Q: The target is the addiction module toxin RelE from Deinococcus.

Target sequence: MPDLVYTRHPERLQKRHTRIIETLIAMNSAGYKDCVTECIRMCKDLRANGRQSQFVKPLKYFPGAWELKPNIRGGLKGGARVYFIWLSDGRPLLVSAEYKQNGADADDDLLDELVEIAEAVKKGVLTP

Starting minibinder sequence: DDSDDYLLGGNKILVDGKIFKVDEDGNVDTDKVVKVAKASKDPEKLKQTVIFQLLLLDVSPKEFIKKFDQ

The predicted pose of the binder on its target:
């Protein structure tokens, strides 16, 4: 059964929190509880099914970056996104989550951070 | 400290800079986790942090919440 891993963001050398947990807390505080529930459900499915999870999608314009995206259309659950990277040992590295409102683009800051972490993993700066 | 990098650990949670292992049965040293969270600068935020990490590992946070609230 695949393990989930968290990352410390490279620019935040604080060993106390992970980016994924910070974004889940922020969404919960903003009142997006159904979105948080869906993000967690998708992460549990990723843990159980790995690459076979039906929520796993590659990000089209960001090679090496991946997302969990629900099959539900609309609402707080339909906007749930979890961003992650496959580590070289096959484990998924959870990076961040967001509520993506209908019609909106993904948060540029979150995607920039995801790409930066993907490069750090590829270069061996962040290793399993 | 860097040898305990959470990134490498899998079944681990990070609480106020300290790493706790979650075993295959979902057990964690709840008493120590509660102690560390309560001693932090923001215990209520650490409470939420622990809850979400446990949920992501498919571990019920119920025992942690009960002991934290005692």
């Amino acid at each position: 059964m695949p393990d989930l891993v968290y990352t410390r963001h490279p620019e935040r050398l604080q060993k106390r929190h992970t980016r994924i947990i910070e974004t889940l807390i922020a969404m919960n505080s903003a009142g997006y509880k159904d979105c948080v529930t869906e993000c967690i459900r998708m992460c549990k499915d990723l843990r159980a099914n790995g690459r076979q999870s039906q929520f796993v999608k590659p990000l089209k314009y960001f090679p090496g970056a991946w997302e969990l995206k629900p099959n539900i259309r609309g609402g707080l659950k339909g906007g749930a996104r979890v961003y992650f990277i496959w580590l070289s040992d096959g484990r998924p590295l959870l990076v961040s989550a967001e509520y993506k409102q209908n019609g909106a683009d993904a948060d540029d800051d979150l995607l920039d951070e995801l790409v930066e972490i993907a490069e750090a993993v590829k270069k061996g700066v962040l290793t399993p | 400290d860097d040898s305990d990098d959470y990134l490498l650990g899998g079944n681990k949670i990070l609480v106020d800079g300290k790493i706790f292992k979650v075993d295959e049965d979902g057990n964690v040293d709840t008493d120590k986790v509660v102690k560390v969270a309560k001693a932090s600068k923001d215990p209520e935020k650490l409470k939420q942090t622990v809850i979400f990490q446990l949920l992501l590992l498919d571990v019920s946070p119920k025992e942690f919440i009960k002991k934290f609230d005692q």

A: Every structure here is a prediction, and every effect on binding is computed from those models rather than measured.

Q: The first step changes the binder's leucine 56 to tyrosine. In helix 3, this leucine rests against the target's Tyr6, Ile40 and Cys43. Will the target be bound less tightly?

A: Yes, far less tightly, the predictions say. No reliable bound arrangement emerges, possibly because the ring is too bulky for the site. The starting design remains the template, the best variant so far, on which each mutation is made.

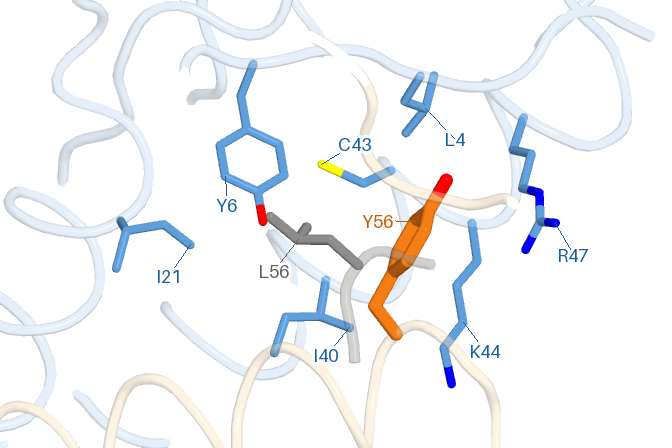
Leucine 56 to tyrosine, with the old side chain gray, the new one orange, and target residues including Tyr6, Ile40 and Cys43 blue. Dashes in these pictures mark polar contacts in a single prediction; the text follows the consensus of the predictions, so the two can differ.

Q: I'm worried that changing leucine 56 to serine, beside those same target residues, might wreck binding. Should I be?

A: Yes, binding is predicted to worsen sharply, and the binder cannot be placed with confidence. Serine is probably too small and polar to cover this greasy patch.

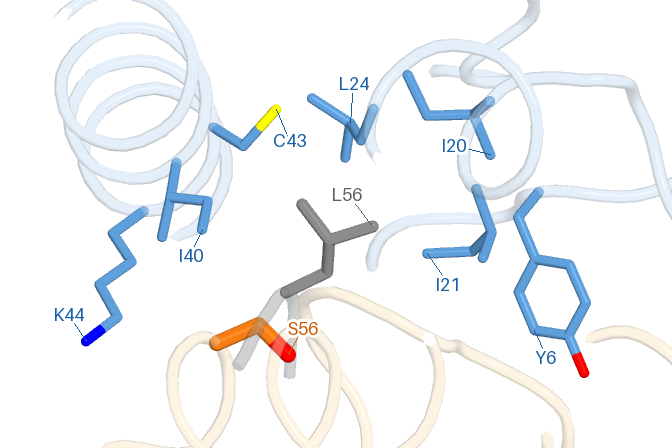
Leucine 56 to serine, with the target's Tyr6, Ile40 and Cys43.

Q: Also in helix 3, Phe52 lies against the target's Ile21, Ile25, Asn28, Val36 and Ile40. Is phenylalanine 52 to serine beneficial, detrimental or neutral?

A: Strongly detrimental in the model, which finds no convincing complex. The ring seems to fill a broad, mostly hydrophobic hollow that serine would leave empty.

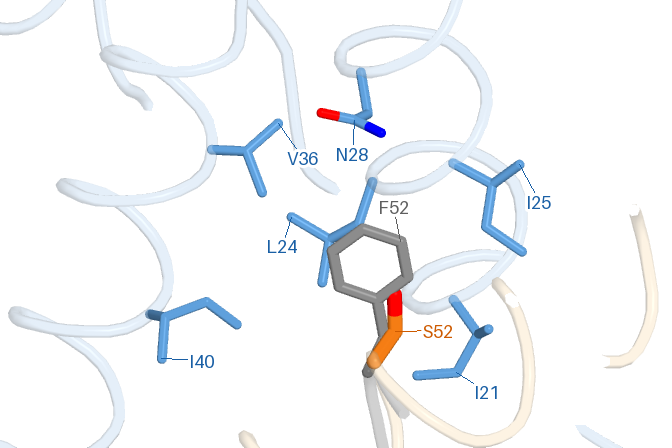
Phenylalanine 52 to serine, with the target's Ile21, Ile25, Asn28, Val36 and Ile40.

Q: In that same hollow, does phenylalanine 52 to aspartate weaken the interaction?

A: Yes, the predicted interaction is much weaker, again with no dependable placement. Besides losing the ring, the binder would presumably have to bury a charge among nonpolar side chains. Phe52 stays.

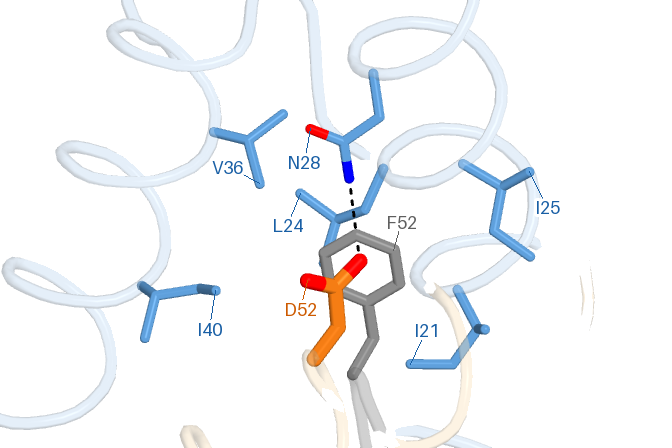
Phenylalanine 52 to aspartate, with the target's Ile21, Leu24, Ile25 and Ile40.

Q: Asp2, in the binder's helix 1, only grazes the target's Lys15. Does the aspartate 2 to glutamine variant lose affinity?

A: No, predicted affinity is about the same. Gln2 makes no lasting contact, while the binder's Leu7 trades the target's Thr7 for Leu87. Position 2 looks too peripheral to matter much. A tie leaves the template unchanged.

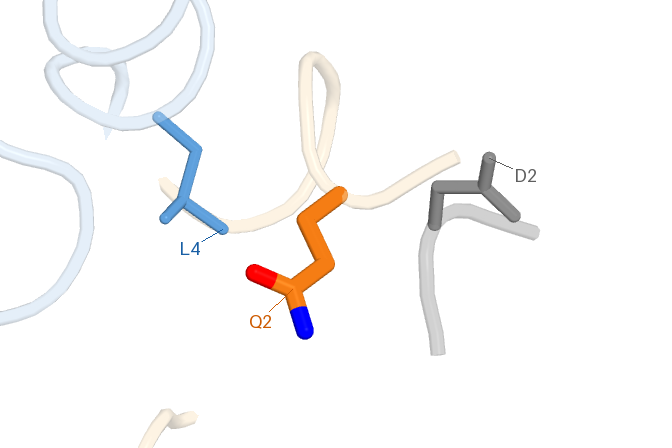
Aspartate 2 to glutamine, with the old binder laid onto the new pose and the target's Leu4 shown.

Q: The binder's loop residue Gly10 brushes the target's Asp3 and Leu4. Will the target be held less tightly after changing glycine 10 to lysine?

A: No, about equally tightly in the model. Lys10 forms a salt bridge with the target's Asp3 and a backbone hydrogen bond with its Leu4, and some contacts shift elsewhere. Pairing charges means taking water away from them, which may cancel the gain. Gly10 stays.

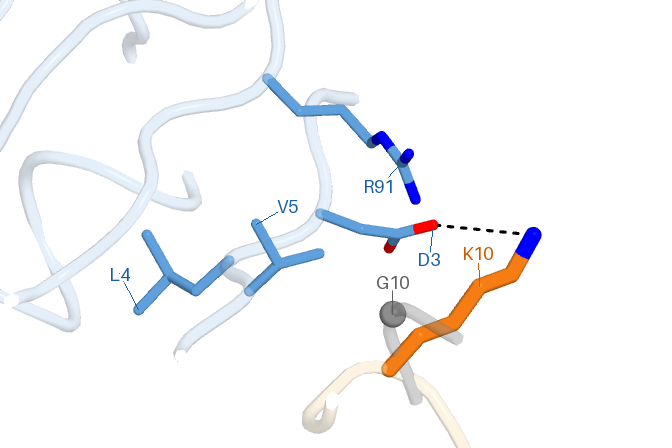
Glycine 10 to lysine, with the target's Asp3, Leu4, Val5 and Arg91.

Q: Asp16, in a binder loop, has a salt bridge to the target's Arg16. Should I worry about aspartate 16 to proline?

A: No, it seems to leave predicted binding alone. Pro16 has no steady partner, the binder shifts, and its Leu14 also loses the target's Arg16. Those contacts appear dispensable, but the mutation is not kept.

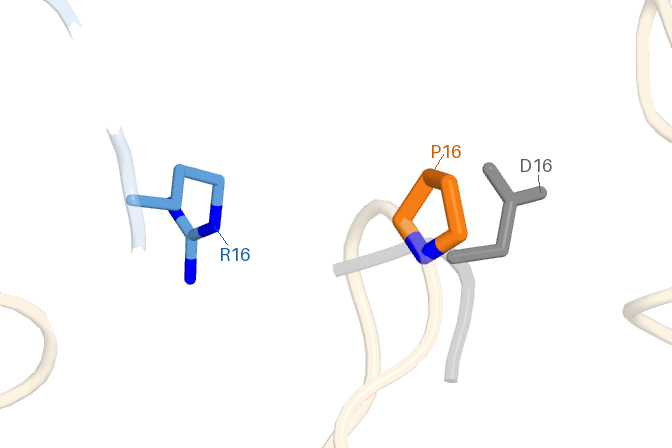
Aspartate 16 to proline, with the target's Arg16.

Q: The binder's loop residue Leu7 sits against the target's Thr7, Leu93 and Leu126. Choose a label for leucine 7 to isoleucine: beneficial, detrimental or neutral.

A: Neutral, as computed. Ile7 meets the target's Val5 and Leu87 instead, and the binder's Leu8 and Gln53 gain contacts with the target's Tyr6. One set of interactions apparently substitutes for another.

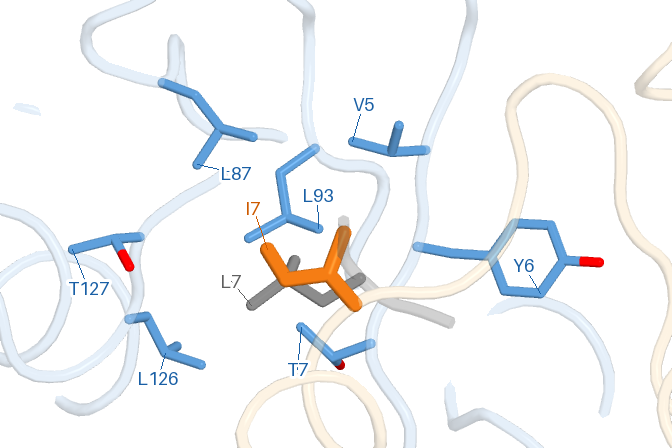
Leucine 7 to isoleucine, with the target's Val5, Thr7, Leu87, Leu93 and Leu126.

Q: Does trimming that same side chain, leucine 7 to alanine, weaken the interaction?

A: No, the modelled interaction is essentially unaffected. Ala7 touches the target's Pro128, while the binder's Tyr6 picks up the target's Pro10 and Leu126. Neighbours may be compensating for the lost bulk.

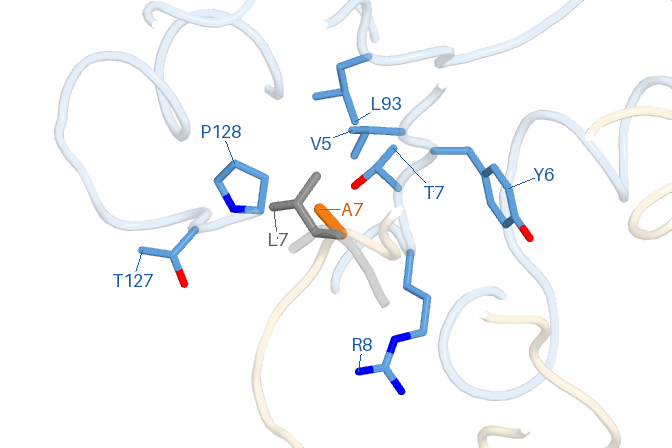
Leucine 7 to alanine, with the target's Thr7, Leu93 and Pro128.

Q: Back in helix 3, where Leu56 meets the target's Tyr6, Ile40 and Cys43, does leucine 56 to arginine cost affinity?

A: Yes, a large loss is predicted, with no trustworthy complex to inspect. A long, charged side chain probably fits poorly in this hydrophobic site, so the template keeps its leucine.

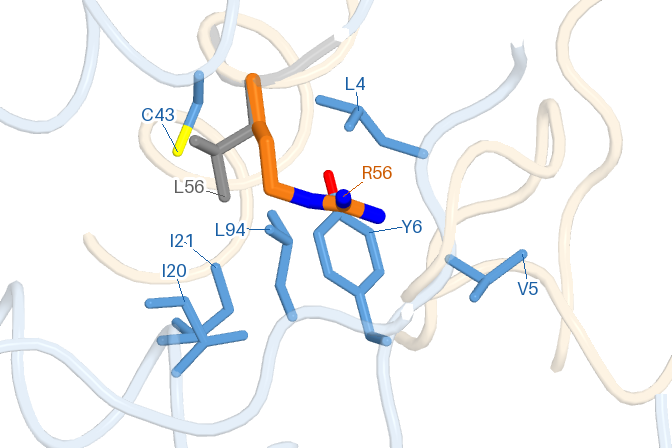
Leucine 56 to arginine, laid onto the earlier design's pose, with the target's Tyr6, Ile21 and Cys43.

Q: The template still has Leu7 against the target's Thr7, Leu93 and Leu126. Will the grip loosen with leucine 7 to methionine?

A: No, it is expected to stay about as tight. Met7 reaches the target's Val5, Leu87, Leu93 and Leu126, and the binder's Asp5 gains a backbone hydrogen bond to the target's Arg8. The position seems to accept various nonpolar shapes, and Leu7 stays.

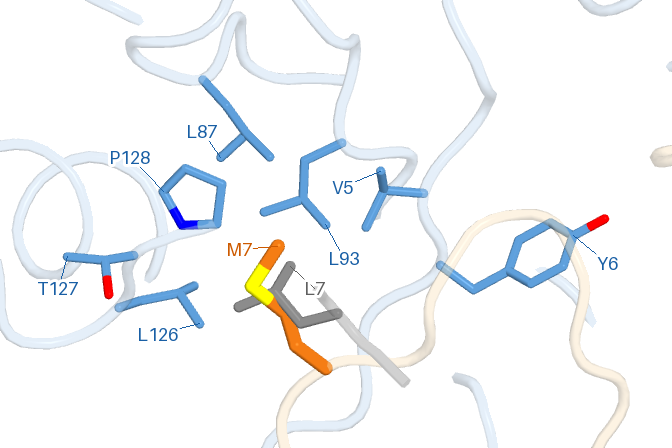
Leucine 7 to methionine, with the target's Val5, Leu87, Leu93 and Leu126.

Q: Lys45, in the binder's helix 3, has no consistent contact with the target. I'm worried lysine 45 to tyrosine might spoil binding. Should I be?

A: No, it is predicted to enhance it. Tyr45 lies against the target's His17 and Ile25, and the binder's Thr49 now reaches that isoleucine too, although its Leu7 loses the target's Thr7. The ring likely helps by covering surface the lysine leaves unused. This variant becomes the template.

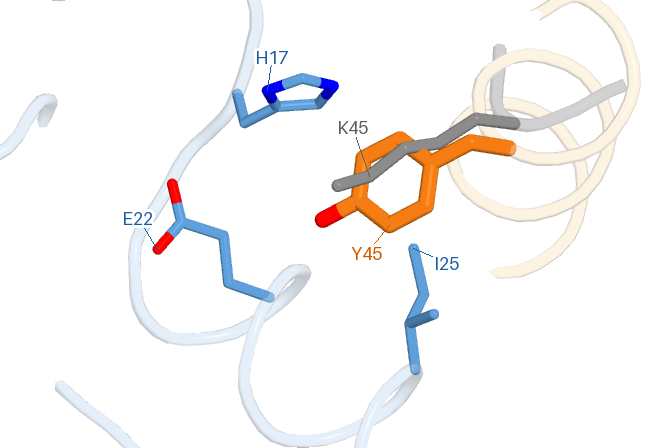
Lysine 45 to tyrosine, with the target's His17, Glu22 and Ile25.

Q: In this template, Leu56 touches the target's Tyr6 and Cys43. Is leucine 56 to isoleucine beneficial, detrimental or neutral?

A: Beneficial, by prediction. Ile56 keeps both partners and adds the target's Ile40, and the binder's Leu57 gains a backbone hydrogen bond to the target's Arg47. The binder's Phe52 and Asp58 lose packing against the target's Ile21 and Lys44, respectively. Isoleucine preserves leucine's size and greasiness, unlike tyrosine, serine or arginine, and its branching may fit better. It joins Tyr45 in the template.

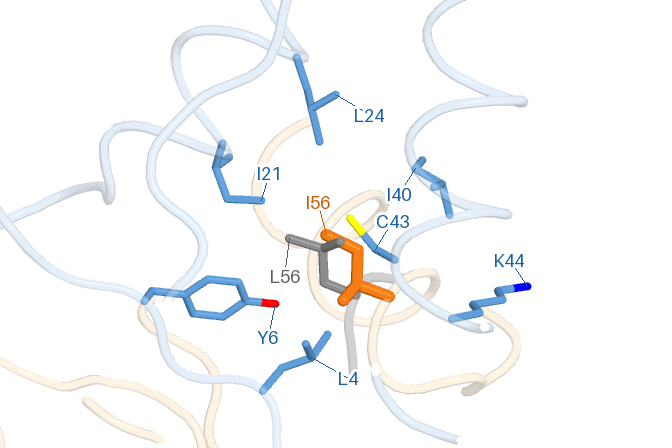
Leucine 56 to isoleucine, with the target's Tyr6, Ile40 and Cys43.

Q: On the same helix, Thr49 leans on the target's Ile21 and Ile25. Does threonine 49 to serine weaken the interaction?

A: No, the modelled interaction tightens. Ser49 only skims those isoleucines, while the binder's Gln48 gains a hydrogen bond to the target's Asn28. Serine's own contacts don't explain the gain, though dropping a methyl group may let the helix settle better. Ser49 is carried forward.

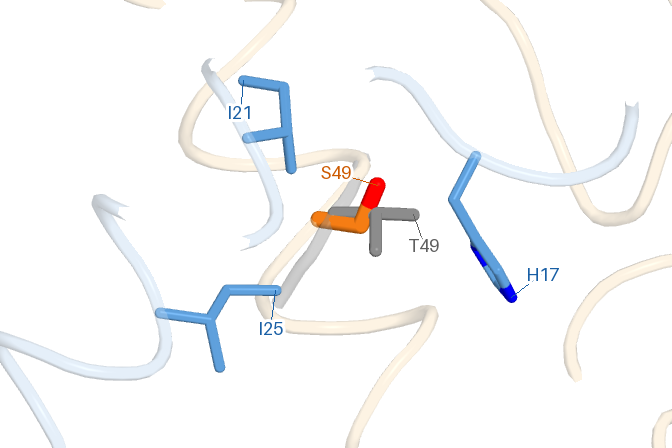
Threonine 49 to serine, with the target's His17, Ile21 and Ile25.

Q: With that serine hardly reaching the target's Ile21 and Ile25, does the serine 49 to phenylalanine variant lose affinity?

A: Yes, predicted affinity drops. Phe49 presses against the target's Thr18, Ile21 and Ile25, but the binder's Tyr6 loses the target's Pro10 and Leu126, and the binder's Leu7 loses the target's Val5. Bulk here may disturb the fit elsewhere, so Ser49 stays.

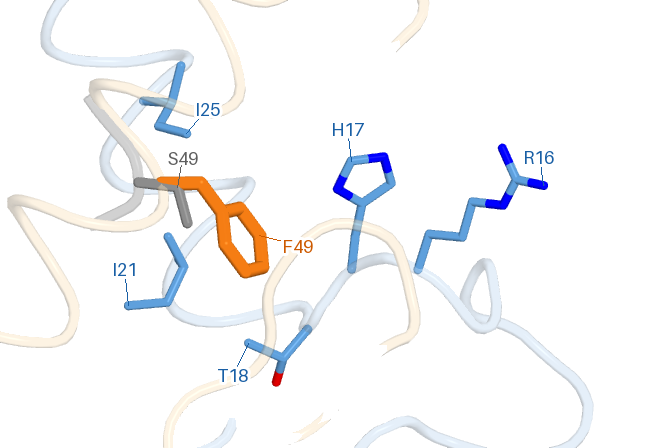
Serine 49 to phenylalanine, with the target's Thr18, Ile21 and Ile25.

Q: Ser3, in the binder's helix 1, makes glancing contact with the target's Val125. Will the target be bound less tightly after changing serine 3 to aspartate?

A: No, about equally tightly, as modelled. The aspartate finds no stable partner, suggesting that this position contributes little. This step leaves the template as it is.

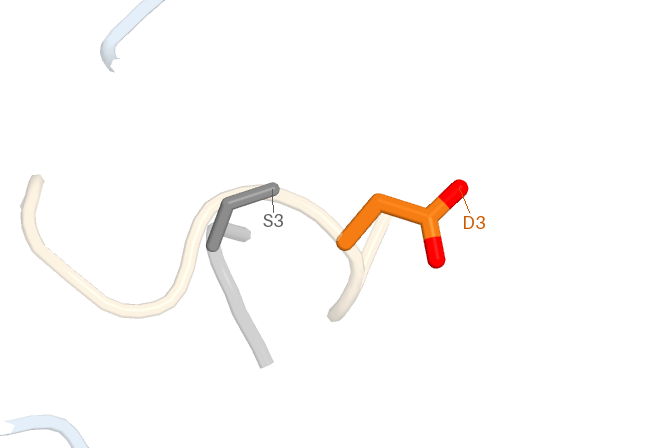
Serine 3 to aspartate, with the old binder laid onto the new pose and no target residue near enough to draw.

Q: Leu57, in helix 3, rests on the target's Arg47 and makes a backbone hydrogen bond to it. Should leucine 57 to tryptophan worry me?

A: Yes, binding is predicted to worsen. Trp57 keeps those contacts, reaches the target's Asp3 and Leu4, and hydrogen-bonds to its Tyr6. However, the binder's Gly10 swaps its backbone bond with the target's Leu4 for one to Asp3, and the binder's Asn11 and Gln48 lose hydrogen bonds to the target's Arg47 and Asn28. The large ring seems to disrupt more than it adds, so Leu57 stays.

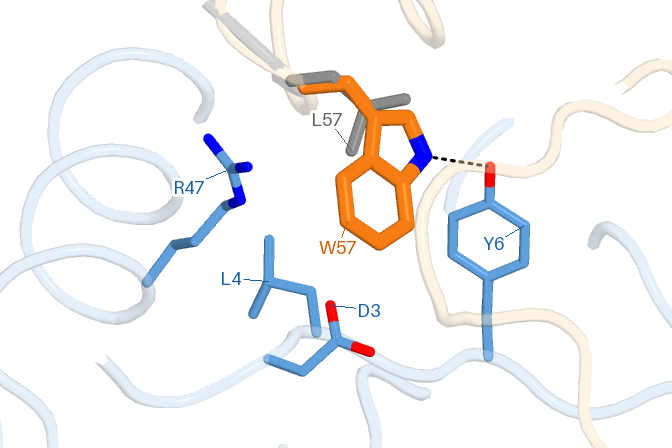
Leucine 57 to tryptophan, with the target's Asp3, Leu4, Tyr6 and Arg47.

Q: Which variant ranks highest overall?

A: The one combining lysine 45 to tyrosine, leucine 56 to isoleucine and threonine 49 to serine. Its predicted binding is far better than the starting design's, and its interface is modelled with confidence.

Final sequence: DDSDDYLLGGNKILVDGKIFKVDEDGNVDTDKVVKVAKASKDPEYLKQSVIFQLLILDVSPKEFIKKFDQ

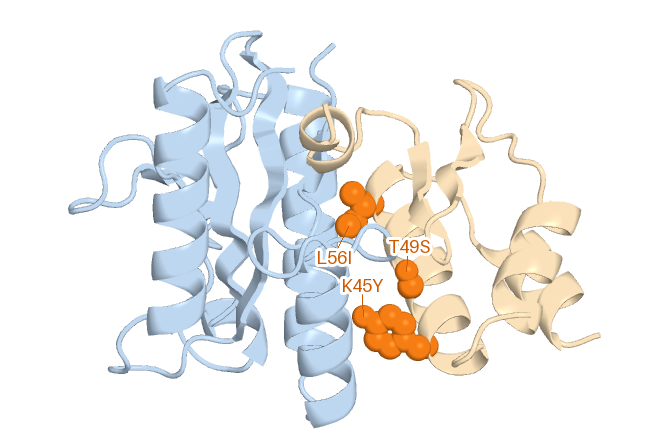
The whole final complex, with the target pale blue, the binder pale orange, and side chains that differ from the start as orange spheres.

Q: What does this target want from a binder?

A: The predictions favor a closely fitted hydrophobic face on helix 3. Position 52 suits a large nonpolar ring, with phenylalanine covering the target's Leu24, Ile25, Val36 and Ile40. Position 56 suits a medium aliphatic side chain, with isoleucine the best of those tried against the target's Ile40 and Cys43. Tyrosine at 45 extends this face over the target's His17 and Ile25, while position 49 does best with a small serine.

Around that core, the binder's Gln48, Leu57 and Asp58 make polar contacts with the target's Asn28, Arg47 and Lys44, respectively. The binder's Tyr6, Leu8 and Gly10 pair backbone to backbone with the target's Arg8, Tyr6 and Leu4. The mutations tried at binder positions 2, 3, 7, 10 and 16 make little computed difference, even when a salt bridge comes or goes.

The models disfavor serine or aspartate at 52, tyrosine, serine or arginine at 56, and bulky aromatics at 49 or 57, where added local contact comes with losses elsewhere in the interface.